# Side-chain replacements in a nanobody against a cofactor biosynthesis protein

A lysine stands at the edge of a patch of isoleucines and leucines on the dinitrogenase iron-molybdenum cofactor biosynthesis protein from Bacteroidota. This patch, formed by strands and a neighboring helix, was the site for a designed nanobody. All structures and outcomes here were computed by a predictive model, and real binding may differ.

Target sequence: MIAITSTGNTLLAGIDKYFARCSYFLLFNETDGSHIFIENNCRTAKENAGLLAVDMLLKKGVRKVISGEFGMKVKSVLDEKKIQMILISDINKTINDIITLLKGK

Starting nanobody: EVQLVESGGGLVQTGDSLRLSCAASGSISNIFLTAWFRQAPGKQRELVARVIFDDSIYYADFAKVRFTISRDTAKQTVYLQMSSLRPEDTAVYYCAVLDSAGIYWGQGTQVTVSS

The two are predicted to dock like this:
């Protein structure tokens, strides 16, 4: 399972710059090529939003995360949980641009 | 700036094999994914195969048996070994790379399979 931070809940949305405070996650299933958007309910947490988001993603079987940025605290937690981090800094890429490379359509 | 160069295409007969190469030139920071796409005349571009940095591989259904993707990380090169070629494999084959800076596409290499 790959998680991609998203600014919205459609494939036309961009990659969200933030991991812990992103608006949505796209969850891509590497086995069957399906995807689903989930709202990031952790984004409004007063404290430990990043740790909460990592725990939620782990429970969904996420082992790879794509984001525009990762905070220092989040990086250490993701490393500890053996979740691979992929940084994509090109702000002009949509979620669809990434999904197309993963499954073709 | 990164440039991707495909090579190895050509005219072959049904049943033949070809090995396509996609070589990257220039500075590439940490490749996440390399993919092969193809586009036949009058059709949409379609994924053939892709490999990600942990060596996880995906093949389209038409490619699963007859095609093999592989890579040489030291040379920054990805290969597509195509065997048992059929006329319906006739297409321009493109490679694409996703790294931290973005997505890059090659110019494509023509594969033509005659009956």
């Amino acid at each position: 399972m790959i998680a991609i931070t998203s600014t919205g809940n459609t494939l036309l949305a961009g990659i969200d710059k933030y991991f812990a405070r992103c608006s949505y996650f796209l969850l891509f299933n590497e086995t069957d090529g399906s995807h689903i958007f989930i709202e990031n309910n952790c984004r409004t947490a007063k404290e430990n939003a990043g740790l909460l988001a990592v725990d939620m993603l782990l429970k969904k079987g996420v082992r790879k995360v794509i984001s525009g940025e990762f905070g220092m605290k989040v990086k250490s937690v993701l490393d500890e949980k053996k979740i691979q981090m992929i940084l994509i800094s090109d702000i002009n890429k949509t979620i669809n641009d990434i999904i197309t490379l993963l499954k073709g359509k | 700036e990164v440039q991707l160069v495909e090579s190895g295409g050509g005219l072959v007969q049904t049943g033949d094999s070809l090995r396509l190469s996609c070589a990257a030139s220039g500075s590439i920071s940490n490749i996440f994914l390399t993919a092969w796409f193809r586009q036949a005349p009058g059709k949409q571009r379609e994924l053939v195969a892709r490999v990600i940095f942990d060596d996880s591989i995906y093949y389209a259904d038409f490619a699963k048996v007859r095609f093999t993707i592989s890579r040489d990380t030291a040379k920054q090169t990805v290969y597509l070994q195509m065997s048992s070629l059929r006329p319906e494999d006739t297409a321009v084959y493109y490679c694409a790379v996703l790294d931290s800076a973005g997505i890059y596409w090659g110019q494509g290499t023509q594969v033509t399979v005659s009956s």

Each design was made from, and compared with, the best sequence so far, called the template. Numbering is sequential along each chain and follows no antibody scheme. Replacements are always in the binder.

## Ala35 to Gly

Replacing Ala35 with Gly in CDR1 made predicted binding much weaker. The alanine had no steady contact with the target, yet without it the complex could not be modelled reliably. Its methyl group may have supported the nanobody's own fold.

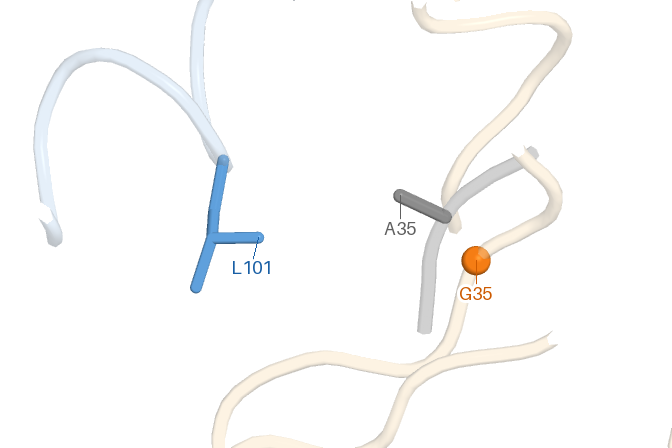
Ala35 to Gly near target Leu101, with the old side chain gray, the new one orange and the target blue. In every panel, a dashed line is a polar contact in that particular model; the description keeps to bonds found in a majority of the models.

## Leu33 to Tyr

Changing Leu33 to Tyr in CDR1 gave a poorer predicted binder. The leucine had rested against Leu101 and Leu102 of the target's helix, while the tyrosine design had no dependable binding position. A longer ring with a polar tip perhaps fitted that nonpolar surface badly.

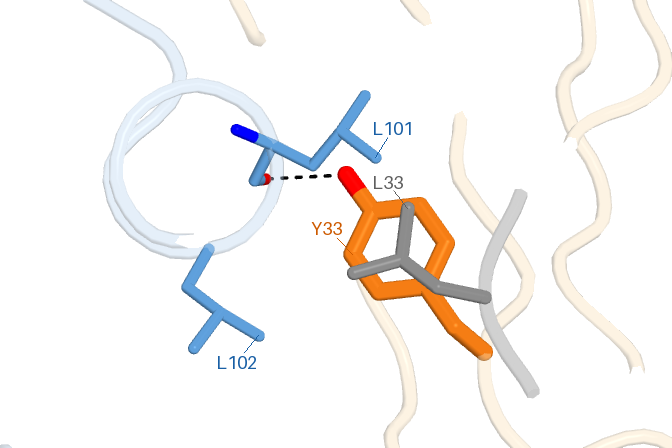
Leu33 to Tyr, with target Leu101 and Leu102.

## Ile52 to Trp and Ser100 to Arg

Together, Ile52 to Trp in CDR2 and Ser100 to Arg in CDR3 raised predicted affinity greatly, and this design became the template. Where isoleucine had met only target Lys64, tryptophan also covered Ile2, Ile86 and Leu102 and hydrogen-bonded to Glu30. Arg100 kept the backbone hydrogen bonds to target Ser89 and added contact with Leu87.

Nearby, binder Arg50 gained a salt bridge to target Glu30, and binder Ser56 a hydrogen bond to Lys64, although some nonpolar contacts elsewhere were lost. This design alone could not divide the credit between the replacements.

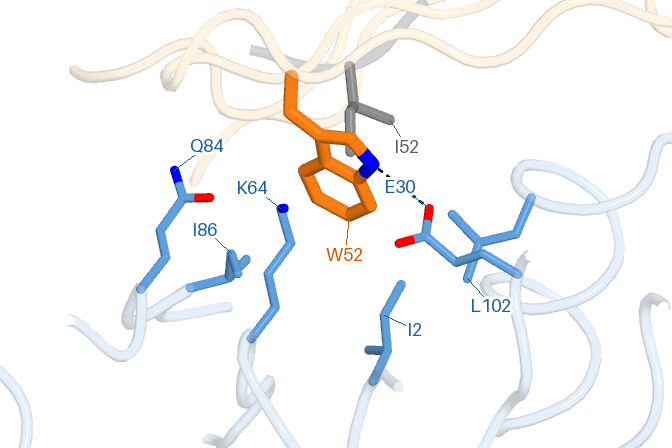
Ile52 to Trp, with target Ile2, Glu30, Lys64, Gln84, Ile86 and Leu102.

## Gly102 to Asp

Gly102 to Asp in CDR3 was predicted to be harmless, though no improvement, and was not kept. Glycine had only grazed target Lys93. Aspartate formed a salt bridge with it but also approached the target's negative Asp90, so attraction and repulsion may have cancelled.

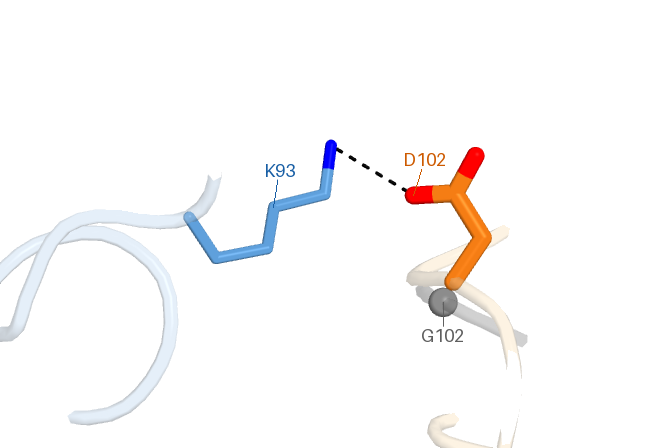
Gly102 to Asp, with target Lys93.

## Arg50 to Ile

With Arg50 changed to Ile in CDR2, predicted affinity was much lower. Arginine had paired with target Glu30, lain against Leu102 and hydrogen-bonded to that leucine's backbone. A short, nonpolar isoleucine can supply neither polar interaction, which may explain why the model found no convincing complex.

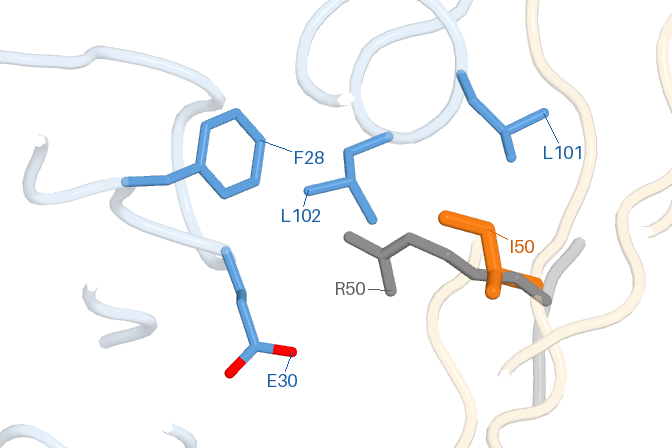
Arg50 to Ile, with target Phe28, Glu30, Leu101 and Leu102.

## Ile103 to Trp

Replacing Ile103 with Trp in CDR3 was expected to reduce affinity sharply. Isoleucine had fitted against target Lys93, Asp97 and Leu101, and tryptophan lost the contact with Lys93. The broad ring was probably a poor match for the space beside the helix.

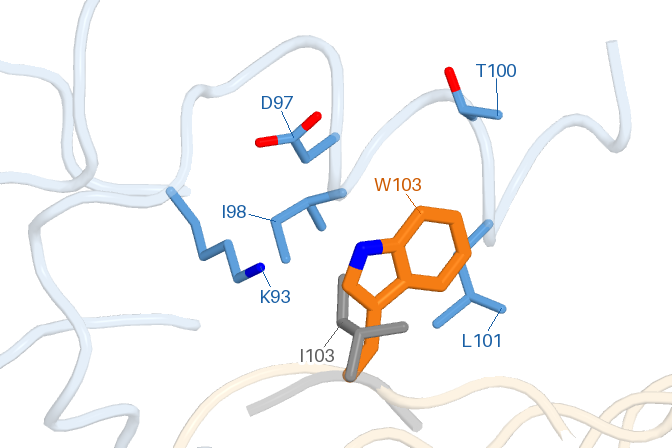
Ile103 to Trp, with target Lys93, Asp97, Ile98, Thr100 and Leu101.

## Phe32 to Leu

Predicted binding was weaker after Phe32 became Leu in CDR1. Both side chains touched target Ile86, and binder Phe53 even gained contact with Gln84 and Ile86. The contacts therefore did not explain the decline, though a flat ring may cover this strand better.

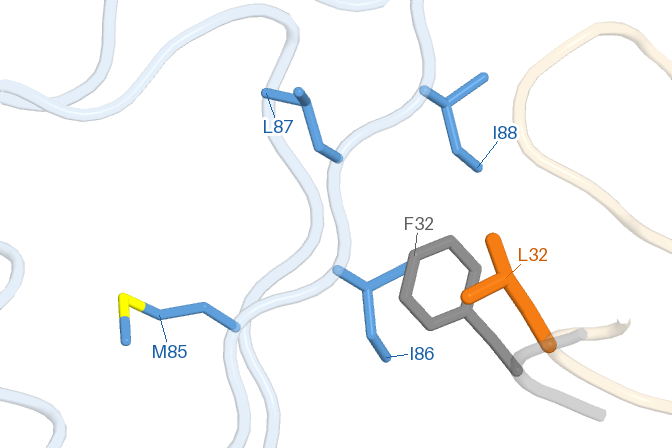
Phe32 to Leu, with target Met85, Ile86, Leu87 and Ile88.

## Phe53 to Asn and Arg100 to Trp

Combining Phe53 to Asn in CDR2 with Arg100 to Trp in CDR3 left predicted affinity about the same, so the template stayed. Asparagine hydrogen-bonded to target Gln84, which phenylalanine had only brushed. Tryptophan leaned on target Ser89 instead of Leu87 and preserved the backbone hydrogen bonds. Either both replacements mattered little or their effects offset each other.

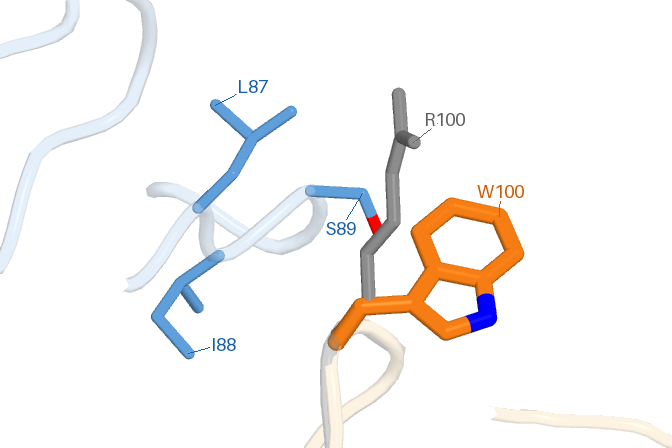
Arg100 to Trp, with target Leu87, Ile88 and Ser89.

## Tyr58 to Trp

Tyr58 to Trp in CDR2 produced a better predicted binder and was carried forward. Both rings made only glancing contact with target Glu30, while framework Leu47 of the binder gained contact with target Gly104. The benefit had no clear direct cause and may have come from a small shift in how the nanobody sat.

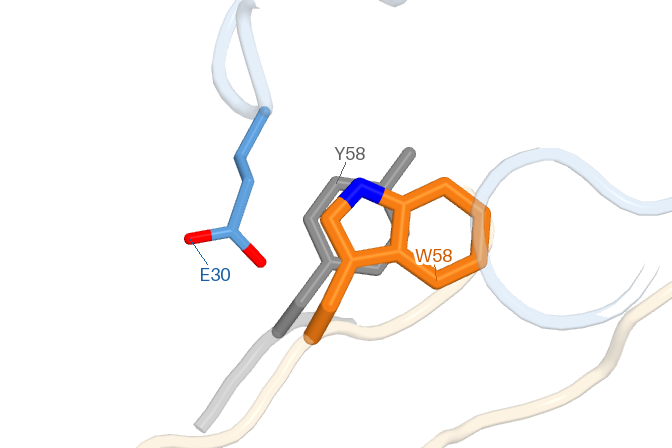
Tyr58 to Trp, with target Glu30.

## Trp52 to Leu

Changing Trp52 to Leu was predicted to be very harmful. Leucine scarcely reached target Glu30, Lys64 and Leu102, and lost Ile2 and Ile86 altogether. The binder's Arg50 salt bridge to Glu30 and Ser56 hydrogen bond to Lys64 also disappeared, suggesting that the large ring had helped position its polar neighbors.

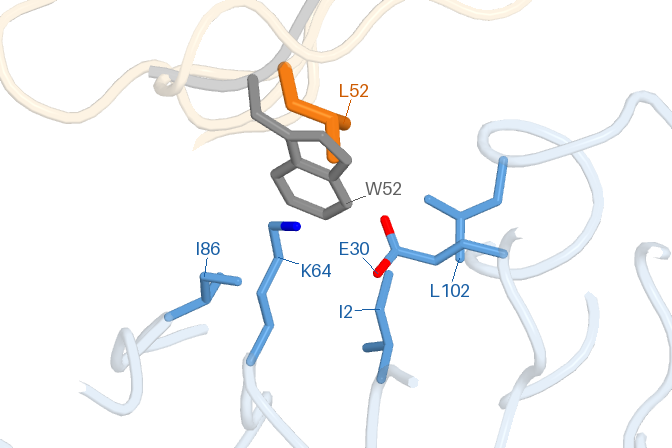
Trp52 to Leu, with target Ile2, Glu30, Lys64, Ile86 and Leu102.

## Trp52 to Ile

Returning Trp52 to Ile made predicted binding far weaker. Isoleucine retained only target Lys64, and the same neighboring polar interactions vanished, despite restored nonpolar contacts in CDR1. Since Arg100 was still present, this pointed to tryptophan as the main source of the earlier paired gain.

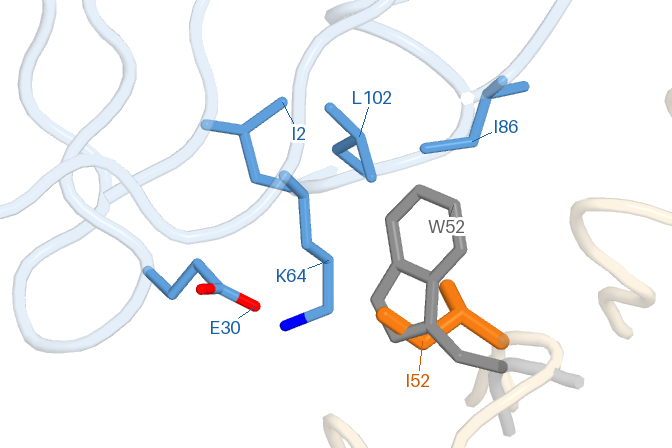
Trp52 to Ile, with target Ile2, Glu30, Lys64, Ile86 and Leu102.

## Arg100 to Met

Arg100 to Met made no appreciable difference to predicted affinity, and arginine was retained. Methionine kept both the contact with target Leu87 and the hydrogen bonds to Ser89. Those bonds had persisted with serine, arginine and tryptophan too, so this position seemed to act mainly through its backbone.

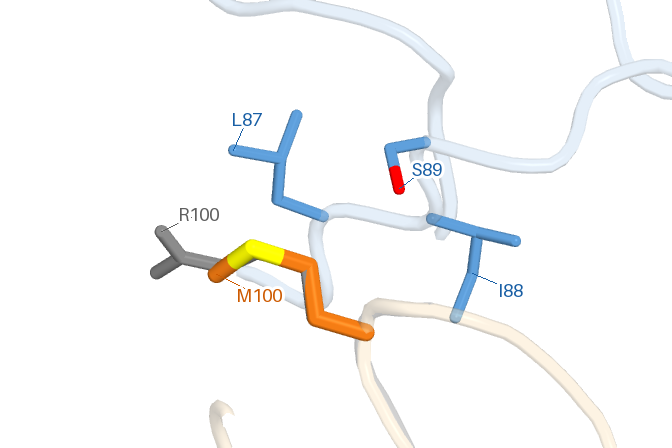
Arg100 to Met, with target Leu87, Ile88 and Ser89.

## Ser56 to Asp

Replacing Ser56 with Asp in CDR2 was expected to enhance affinity, and the design became the template. A hydrogen bond to target Lys64 gave way to a salt bridge, and binder Phe53 gained contact with Ile86. The attraction to lysine apparently outweighed the cost of placing a negative charge near target Glu30.

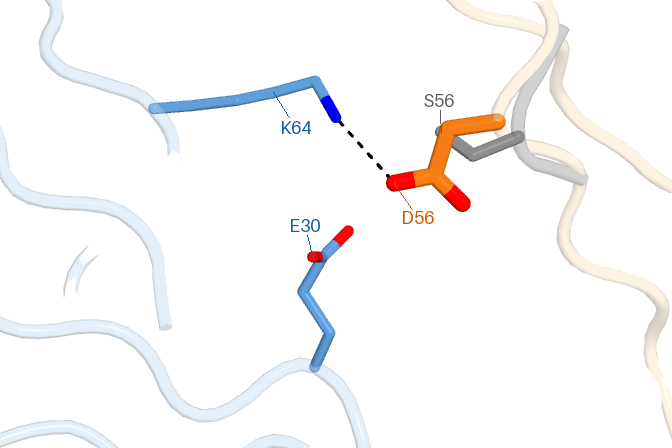
Ser56 to Asp, with target Glu30 and Lys64.

## Leu98 to Phe

Leu98 to Phe in CDR3 yielded a much poorer predicted binder. Leucine had sat against target Ile88 and Leu101, and phenylalanine additionally reached Ile66, Ile86 and Ile98. However, binder Phe32 lost target Ile88, and binder Ile103 lost Lys93. The ring may have crowded its neighbors, a reminder that wider contact need not mean a better fit.

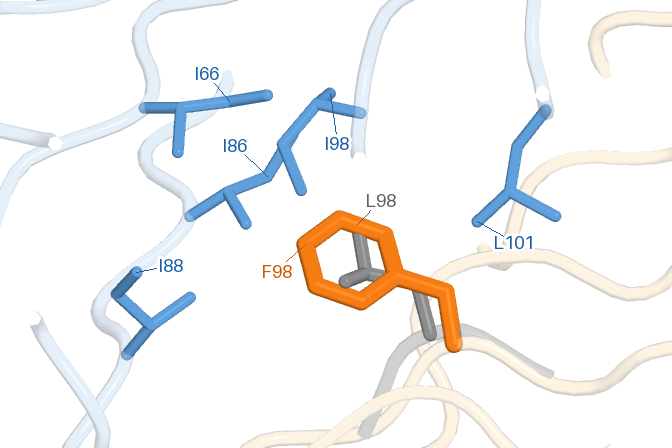
Leu98 to Phe, with target Ile66, Ile86, Ile88, Ile98 and Leu101.

## Asp54 to Gly

Predicted affinity was far lower with Asp54 changed to Gly in CDR2. The aspartate's salt bridge to target Lys64 was gone, and binder Phe53 lost its hold on Gln84 and Ile86. Removing the charge and loosening the loop could both have contributed, and Asp56 evidently did not compensate.

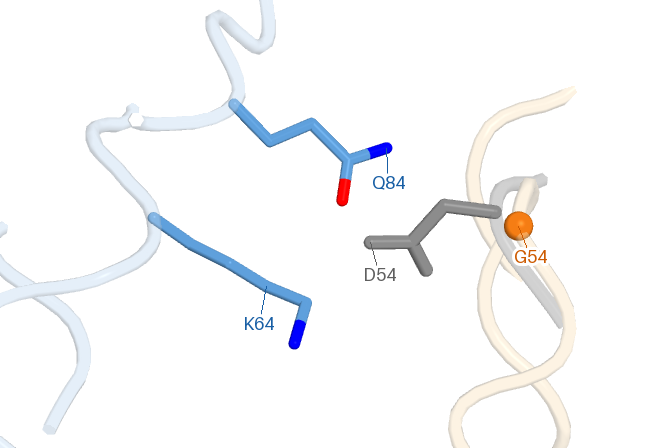
Asp54 to Gly, with target Lys64 and Gln84.

## Ala35 to Met and Asp56 to Asn

Pairing Ala35 to Met with Asp56 to Asn was predicted to be strongly harmful. In the template, alanine had lightly touched target Leu101 and aspartate had formed a salt bridge to Lys64. The new design could not be placed on the target with any certainty. Crowding by methionine or the lost charge might have been responsible, but their effects could not be separated.

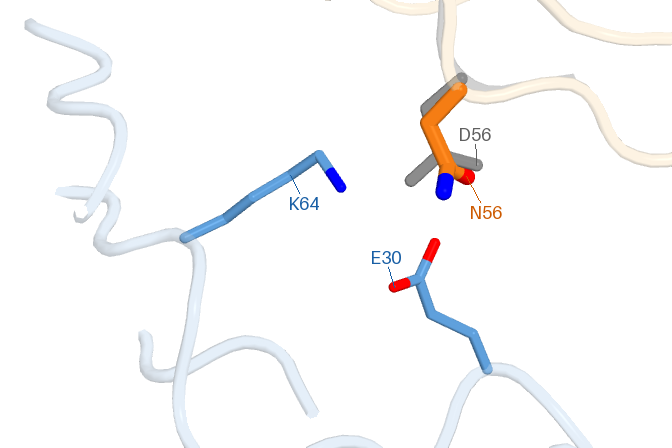
Asp56 to Asn, with target Glu30 and Lys64.

## The final design

The best design carried Ile52 to Trp, Ser56 to Asp, Tyr58 to Trp and Ser100 to Arg. It was a far better predicted binder than the starting nanobody, and its interface was modelled with confidence.

Final nanobody: EVQLVESGGGLVQTGDSLRLSCAASGSISNIFLTAWFRQAPGKQRELVARVWFDDDIWYADFAKVRFTISRDTAKQTVYLQMSSLRPEDTAVYYCAVLDRAGIYWGQGTQVTVSS

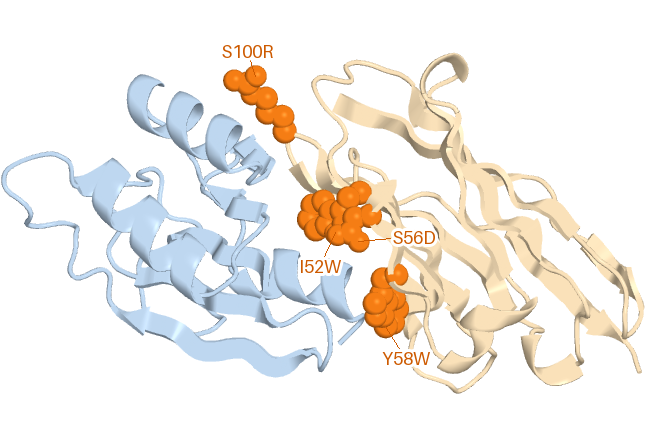
The final complex, with the target pale blue, the binder pale orange and the side chains that differ from the start as orange spheres.

## What the predictions favor at this site

The predictions favored a large aromatic residue surrounded by complementary charges in CDR2. Binder Trp52 covered target Ile2, Lys64, Ile86 and Leu102, and neither leucine nor isoleucine could stand in for it. Aspartates at binder positions 54 and 56 paired with target Lys64, while binder Arg50 engaged target Glu30 and the backbone of Leu102. Tryptophan was preferred to tyrosine at position 58, for unclear reasons.

Across the rest of the nonpolar patch, fit appeared to matter more than bulk. The model preferred binder Phe32 on the target strand bearing Ile86, and the aliphatic Leu33, Leu98 and Ile103 toward the helix bearing Leu101. Binder position 100 accepted varied side chains while its backbone stayed bonded to target Ser89, and an extra salt bridge from binder position 102 brought no predicted gain.

The changes to avoid, by these predictions, were aromatic rings at binder positions 33, 98 and 103, smaller side chains at 32 and 52, glycine at 35, and loss of the charged residues at 50 and 54.